The target is an AraC family transcriptional regulator from Actinomycetes.

Target sequence: MDFDLSPPIGVGPLRIGMTRQSANAALDSFRDLSAVSESDRPGQRIFRPSGLMISIHCMRDMLEAIELGRPSAQTDRVIFRGLDVFAIPARELVQRMGEYTSIEADPDDPASLVVSDLLLSFWRPFTADDEPEEEQGYYFSSVLLARPGYYDTPAQAAERLQQSS

Starting nanobody, numbered sequentially along the chain: EVQLVESGGGLVQPGRSLTLSCAASGFTVSTYLFGWYRQAPGKQRELVAAIHGERLVYADSVKGRFTISRDNAKNSIYLQMNSLRPEDTALYYCAIQEQSLLQRFARGLPDYWGQGTQVTVSS

Modelled complex:
Amino acid sequence: MDFDLSPPIGVGPLRIGMTRQSANAALDSFRDLSAVSESDRPGQRIFRPSGLMISIHCMRDMLEAIELGRPSAQTDRVIFRGLDVFAIPARELVQRMGEYTSIEADPDDPASLVVSDLLLSFWRPFTADDEPEEEQGYYFSSVLLARPGYYDTPAQAAERLQQSS
Amino acid sequence: EVQLVESGGGLVQPGRSLTLSCAASGFTVSTYLFGWYRQAPGKQRELVAAIHGERLVYADSVKGRFTISRDNAKNSIYLQMNSLRPEDTALYYCAIQEQSLLQRFARGLPDYWGQGTQVTVSS
């Protein structure tokens, strides 16, 4: 199954801005009845056999972030503009994102890639761009799709609110 | 009320092993993002290992030497630390995040922390 990242909108039935209840119902709608590990946690699902994980974060009962974790098998893919974000090397993904927009390093996270203009961020626990066998450092481990304004400074947030009124 | 209690720290010689445990109450460990951080004197707190769903995540410096695991029956997580080195000396913290966003957890933003258990590796 392909999980298409469509910022600022969401991922398939998961839509930024929906209520927590609606977002949990949307999580349940991805599943084939035979292929999903249930979790008692609100806002988390594991898709078997791939091991793809989807997690959500709600603020004041509004979905503001969707995170997808790298699967162990290629039967489920996470796609952004035709790119399988977990199957191409992280170094290549950085280069391809740089062709779309400016890229921001996160100095507090040694292997993060924040693409705020696309409302996406990618993470790995370490960098190993020359070592394909070190998969956790060679590929990104997660991607987070966030609401507009998720990365705003306080000044930017005040400016955005003024413009949207 | 969520509580996390670490144990198993101590003074050991290089090359030896320790098992850290974190007993949890007020929630079920199978439903949260769980992990271990450490902080050496004068350094920033860093992620050591985490359980995110069925994925196990390790810092580069501990990969192959440390193993994180979960025991749902005891509502506990563990860190098996093998081949300990002097640079592993730190205060080790158990941590959880309720909404299971790995990127928030990895950036040092868990919802709950334990008090920590000291590991000292010296000859």

All the structures and binding effects described here are computed predictions, not measurements.

## Mutant 1: E54R, L56F and S100N

In the nanobody's CDR2 loop, E54 rests against target I46, and the backbone of L56 hydrogen-bonds to target Q136. In CDR3, the backbone of S100 bonds to target S55. With E54R, L56F and S100N together, the mutant is predicted to bind far less strongly than the start, which remains the working design.

No reliable bound arrangement emerges. The charge reversal at 54 is one suspect, but the three effects cannot be separated.

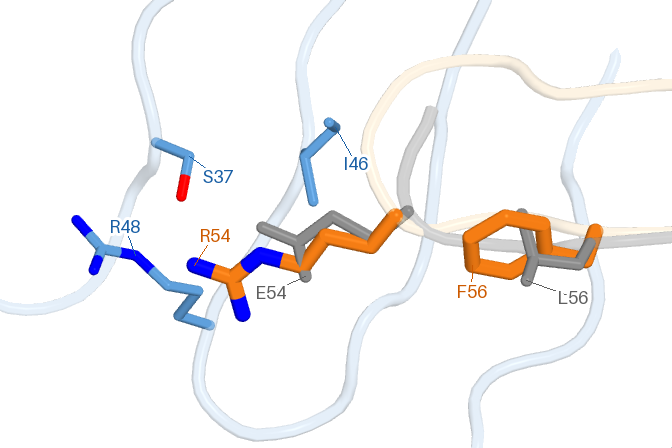
E54R and L56F overlaid on the earlier pose near target S37, I46 and R48, with old side chains gray, new ones orange and target residues blue. Only one of the repeated predictions is pictured each time, with dashes for its possible hydrogen bonds; a bond that most other predictions lack is treated as absent in the text.

## Mutant 2: E98W and L101R

Binder E98 has no steady partner on the target, while L101 nestles against target S55, H57 and E67. Predicted affinity after E98W and L101R stands far below that of the working design.

The mutant cannot be placed on the target with confidence. A long, charged arginine may fit poorly where a compact leucine sits, though the bulky tryptophan could also disturb the loop.

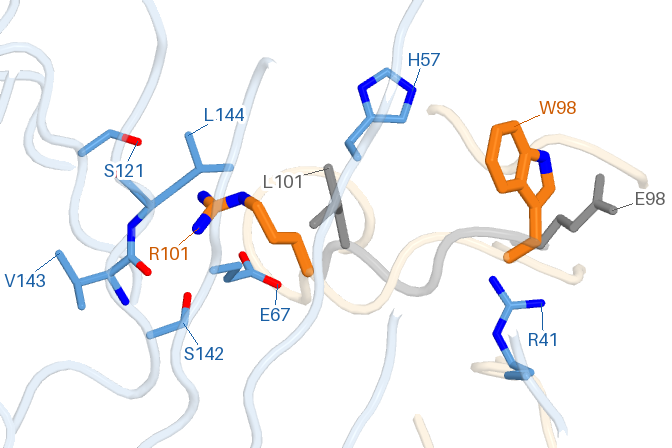
L101R and E98W overlaid on the earlier pose, with target H57, E67 and L144 among the residues shown.

## Mutant 3: R55Y and V57W

In CDR2, R55 only grazes target R70, Q136 and S141, and V57 lies against target W123 and P125. As modelled, R55Y and V57W make the binder far inferior to the working design.

Its contacts are too uncertain to read. Two large aromatic rings may be more than this stretch of the interface can accommodate.

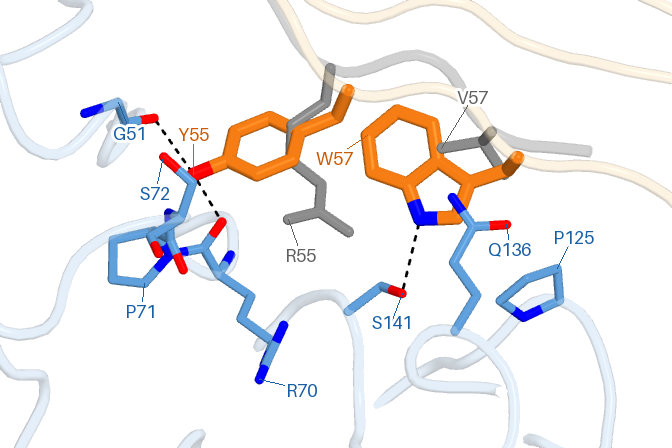
R55Y and V57W with target residues including R70, P125, Q136 and S141.

## Mutant 4: L102I

In CDR3, L102 hydrogen-bonds through its backbone to target E67 and leans on target W123. With L102I, predicted affinity climbs, and this mutant becomes the working design.

Isoleucine keeps both contacts, and binder R104 now settles against target H57. Because isoleucine branches right next to the backbone, it may steady the loop in a useful shape while still offering the tryptophan a hydrophobic surface.

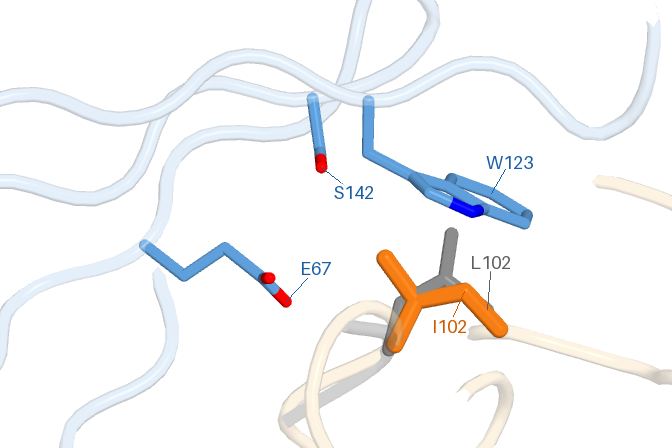
L102I beside target E67, W123 and S142.

## Mutant 5: I102V

I102V trims one carbon from the new isoleucine, which contacts target E67 and W123. The replacement is predicted to leave the nanobody a much poorer binder than the working design, so I102 stays.

No convincing complex forms in the prediction. Valine has the same branching as isoleucine, so branching alone is not enough. The side chain probably also needs the reach to cover W123.

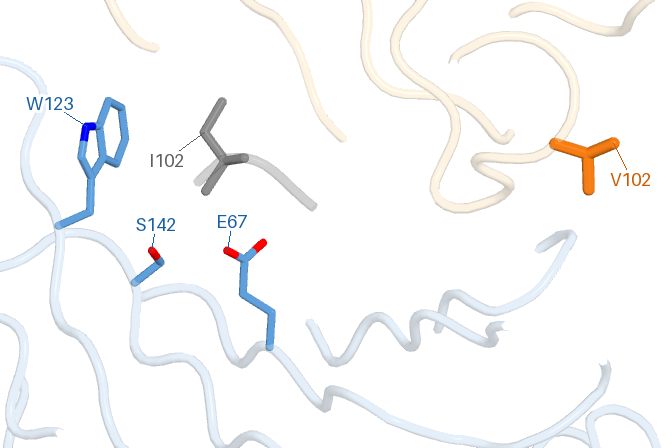
I102V overlaid on the earlier pose beside target E67, W123 and S142.

## Mutant 6: L101I

In the working design, L101 touches target S55, I56, H57 and E67. From the prediction, it seems that the L101I mutant binds far less strongly, and it is set aside.

Its position on the target is uncertain, so contacts cannot explain the loss. Size and hydrophobicity hardly change, which suggests a problem of shape in the loop as it currently stands.

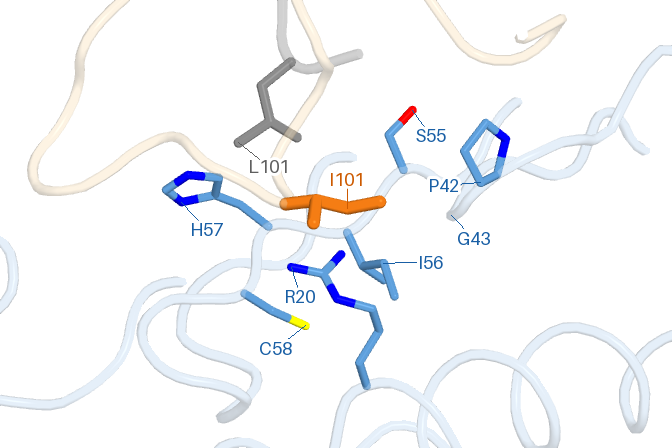
L101I overlaid on the earlier pose, near target residues including S55, I56 and H57.

## Mutant 7: V57I

Binder V57 now rests on target P125 alone. Computed affinity after V57I stands above that of the working design, and the replacement is carried forward.

I57 reaches both P125 and W123 on the target. One extra carbon probably fills a little more space beside those two rings, a much smaller demand than the tryptophan in mutant 3 makes.

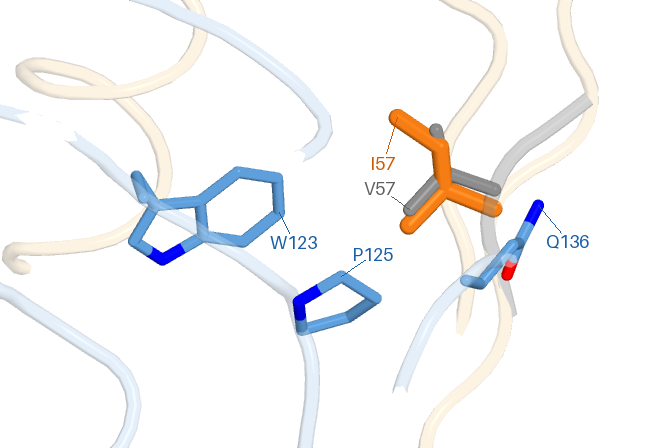
V57I with target W123, P125 and Q136.

## Mutant 8: S100F

Binder S100 hydrogen-bonds to target Q44 and, through its backbone, to target S55. For binding the target, S100F is expected to make the nanobody far inferior to the working design.

Both bonds disappear, and F100 merely brushes target E67. Neighboring binder Q99 also loses its hydrogen bond to the backbone of target C58. With these neighbors, the large ring appears to push this part of CDR3 out of place.

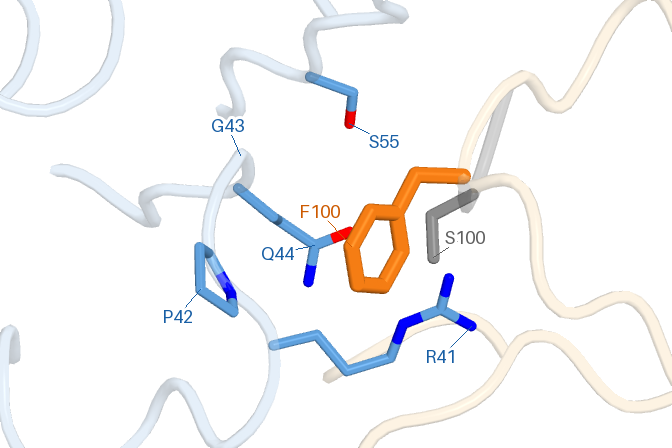
S100F near target R41, P42, G43, Q44 and S55.

## Mutant 9: R55P, L56K and R104M

At this point binder R55 hydrogen-bonds to the backbone of target S141, L56 keeps its backbone bond to target Q136, and R104 lightly touches target H57. Where R55P, L56K and R104M are made, predicted affinity drops steeply, and none is kept.

There is no dependable structure of the complex to inspect. Proline restricts the backbone and could distort CDR2, but either of the other replacements may contribute.

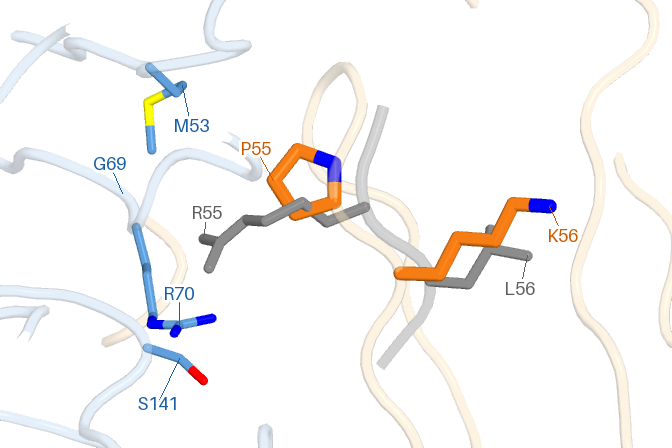
R55P and L56K with target M53, G69, R70 and S141.

## Mutant 10: E54L, Q103F and A106R

Binder E54 touches target I46 and forms a salt bridge with target R48. Binder Q103 hydrogen-bonds to target E67, S121 and S142 and fits against W123 and L144, while binder A106 also meets W123. Against the working design, E54L, Q103F and A106R are predicted to give a much poorer binder.

The mutant finds no clear seat on the target. Leucine cannot form the salt bridge, phenylalanine cannot supply glutamine's side-chain hydrogen bonds, and arginine may crowd W123. Any of these could account for the loss.

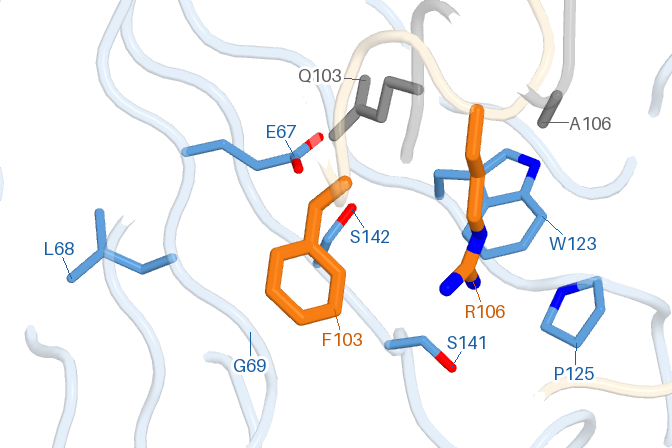
Q103F and A106R overlaid on the earlier pose, near target residues including E67, W123 and S142.

## Mutant 11: H52N, Q99S and S100F

Binder H52 lies against target M53, Q99 touches target H57 and bonds to the backbone of target C58, and S100 bonds to target Q44 and S55. The mutant carrying H52N, Q99S and S100F is predicted to bind more strongly than the working design, and takes its place.

N52 keeps the M53 contact and takes over hydrogen bonding to Q44. F100 lies against Q44 with its backbone bond to S55 intact, and S99 still touches H57 but gives up the C58 bond. Binder R55 trades its bond to target S141 for bonds to the backbones of target G51 and R70, while binder Y58 loses its bond to target Q136.

S100F alone is heavily penalized, so context matters. Smaller residues at 52 and 99 may make room for the ring, though no single replacement can take the credit.

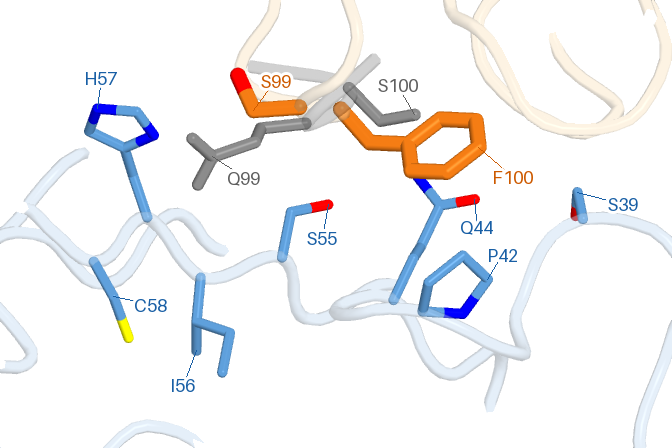
S100F and Q99S with target residues including Q44, S55, H57 and C58.

## Mutant 12: G53E and S99A

Binder G53 just skims target Q44, and S99 rests against target H57. Modelled affinity after G53E and S99A stands far below that of the working design.

E53 gains a hydrogen bond to target S39, contact with I46 and a salt bridge with R48, and binder F100 picks up target M53. However, A99 leaves H57, and binder N52 loses its bond to Q44. Those losses, or the loss of glycine's backbone freedom, may outweigh the attractive new contacts.

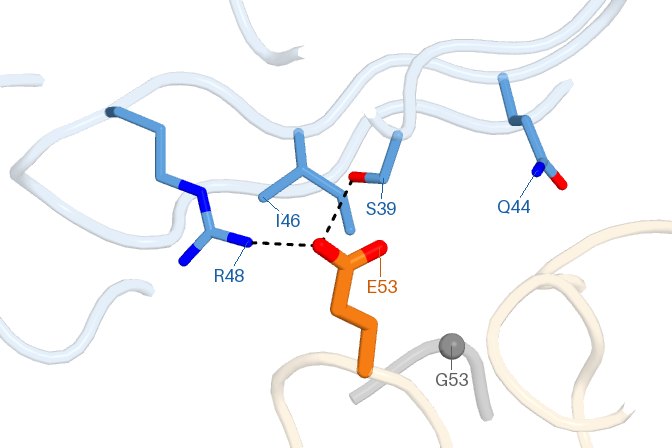
G53E with target S39, Q44, I46 and R48.

## Mutant 13: F34V and L101I

F34, in CDR1, makes no steady contact with the target, while L101 sits against target S55, I56, H57 and E67. In the prediction, F34V and L101I make the binder superior to the working design, and both are carried forward.

I101 keeps leucine's partners and adds target L144. Binder R104 now lies against target Y150 and Y151 and hydrogen-bonds to the Y150 backbone. V34 still has no steady target contact.

L101I fares very differently here than in mutant 6. A smaller residue at 34 may let CDR3 settle differently, but the replacements adopted in between could equally be responsible.

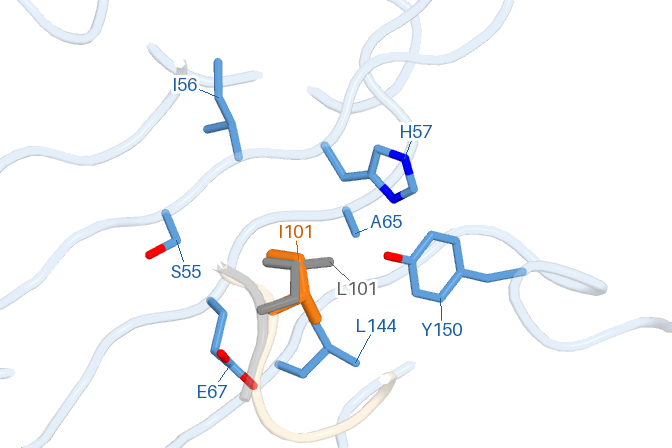
L101I among target residues including S55, H57, E67, L144 and Y150.

## Mutant 14: L56I

Binder L56 holds target Q136 through a backbone hydrogen bond. With L56I, predicted affinity is about the same, and the working design keeps its leucine.

The bond persists. Since it comes from the backbone, swapping between these similar side chains probably matters little.

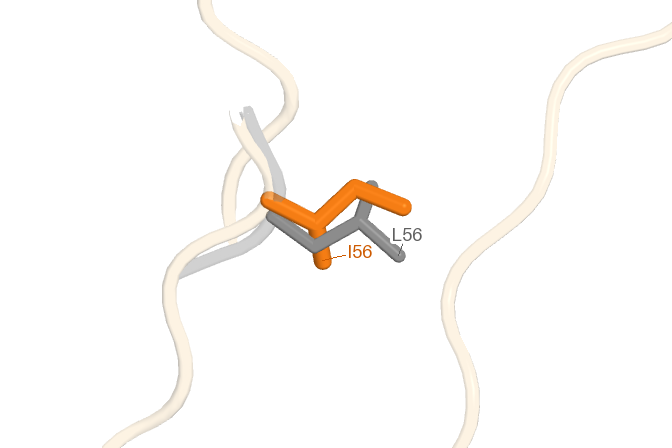
L56I, with no target residue close enough to be drawn.

## Mutant 15: S99T

S99T adds a methyl group to the binder serine that touches target H57. It is predicted to leave binding essentially unchanged, so S99 stays in the working design.

T99 makes the same contact. The position seems to have room for the methyl without gaining anything from it.

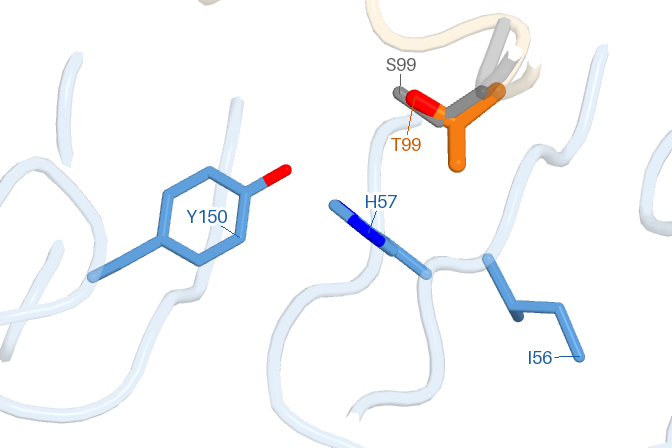
S99T with target I56, H57 and Y150.

## Mutant 16: N52G

Binder N52 hydrogen-bonds to target Q44. As computed, the N52G mutant binds less strongly than the working design and is not kept.

Glycine has no lasting contact with the target. Binder R55 also loses its bond to the backbone of target R70, and F100 its bond to target S55, although binder I57 regains target W123. The asparagine probably helps hold both loops in position.

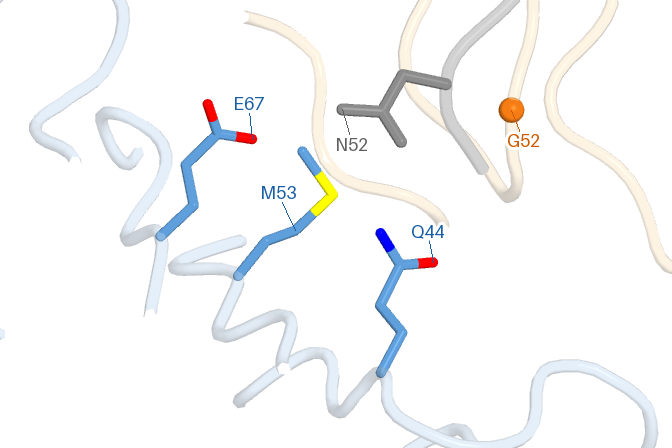
N52G with target Q44, M53 and E67.

## Mutant 17: I102N

Binder I102 still covers target W123 and bonds through its backbone to target E67. Predicted affinity after I102N stands far below that of the working design.

The bound arrangement becomes uncertain. A polar amide is likely a poor partner for the tryptophan ring, and together with the valine result, this suggests that both size and hydrophobicity matter here.

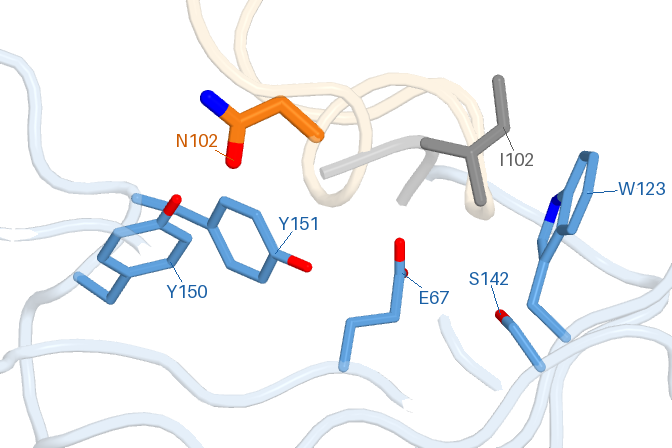
I102N overlaid on the earlier pose near target E67, W123, S142, Y150 and Y151.

## What this target wants from a binder

The best design is mutant 13, which is predicted to bind far better than the start. It carries F34V, H52N, V57I, Q99S, S100F, L101I and L102I.

Final sequence: EVQLVESGGGLVQPGRSLTLSCAASGFTVSTYLVGWYRQAPGKQRELVAAINGERLIYADSVKGRFTISRDNAKNSIYLQMNSLRPEDTALYYCAIQESFIIQRFARGLPDYWGQGTQVTVSS

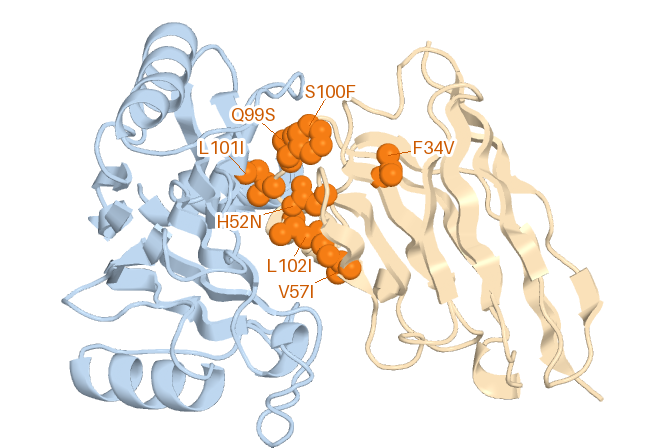
The whole final complex, with the target pale blue, the binder pale orange and side chains that differ from the start as orange spheres.

The predictions favor a CDR3 that hydrogen-bonds through its backbone to target S55 and E67 and lays hydrophobic side chains across the target's strands. Isoleucine is the best residue tried at 102, against target W123. Binder F100 meets target R41 and Q44, and I101 fits between target H57, E67 and L144, but each is favored only in combination with other replacements. Around them sit serine or threonine at 99, Q103 bonding to target S121 and S142, a small A106 against W123, and R104, R107 and L109 against target Y151.

In CDR2, the favored design has an asparagine at 52 for target Q44, an acidic E54 for target R48, an R55 that bonds to the target backbone, and a medium-sized hydrophobic residue at 57 for target P125. Position 56 works through its backbone and accepts leucine or isoleucine. From the framework, D60 and K63 rest on target F126, and K63 pairs with target E134.

The predictions disfavor a shorter or polar side chain at 102 and glycine at 52. They also disfavor the combinations that remove E54, R55 or Q103, or put a charge at 53 or 101, although the blame within each is unresolved. Extra contacts do not guarantee better predicted binding, and a replacement that fails alone can still belong in the best design once its surroundings change.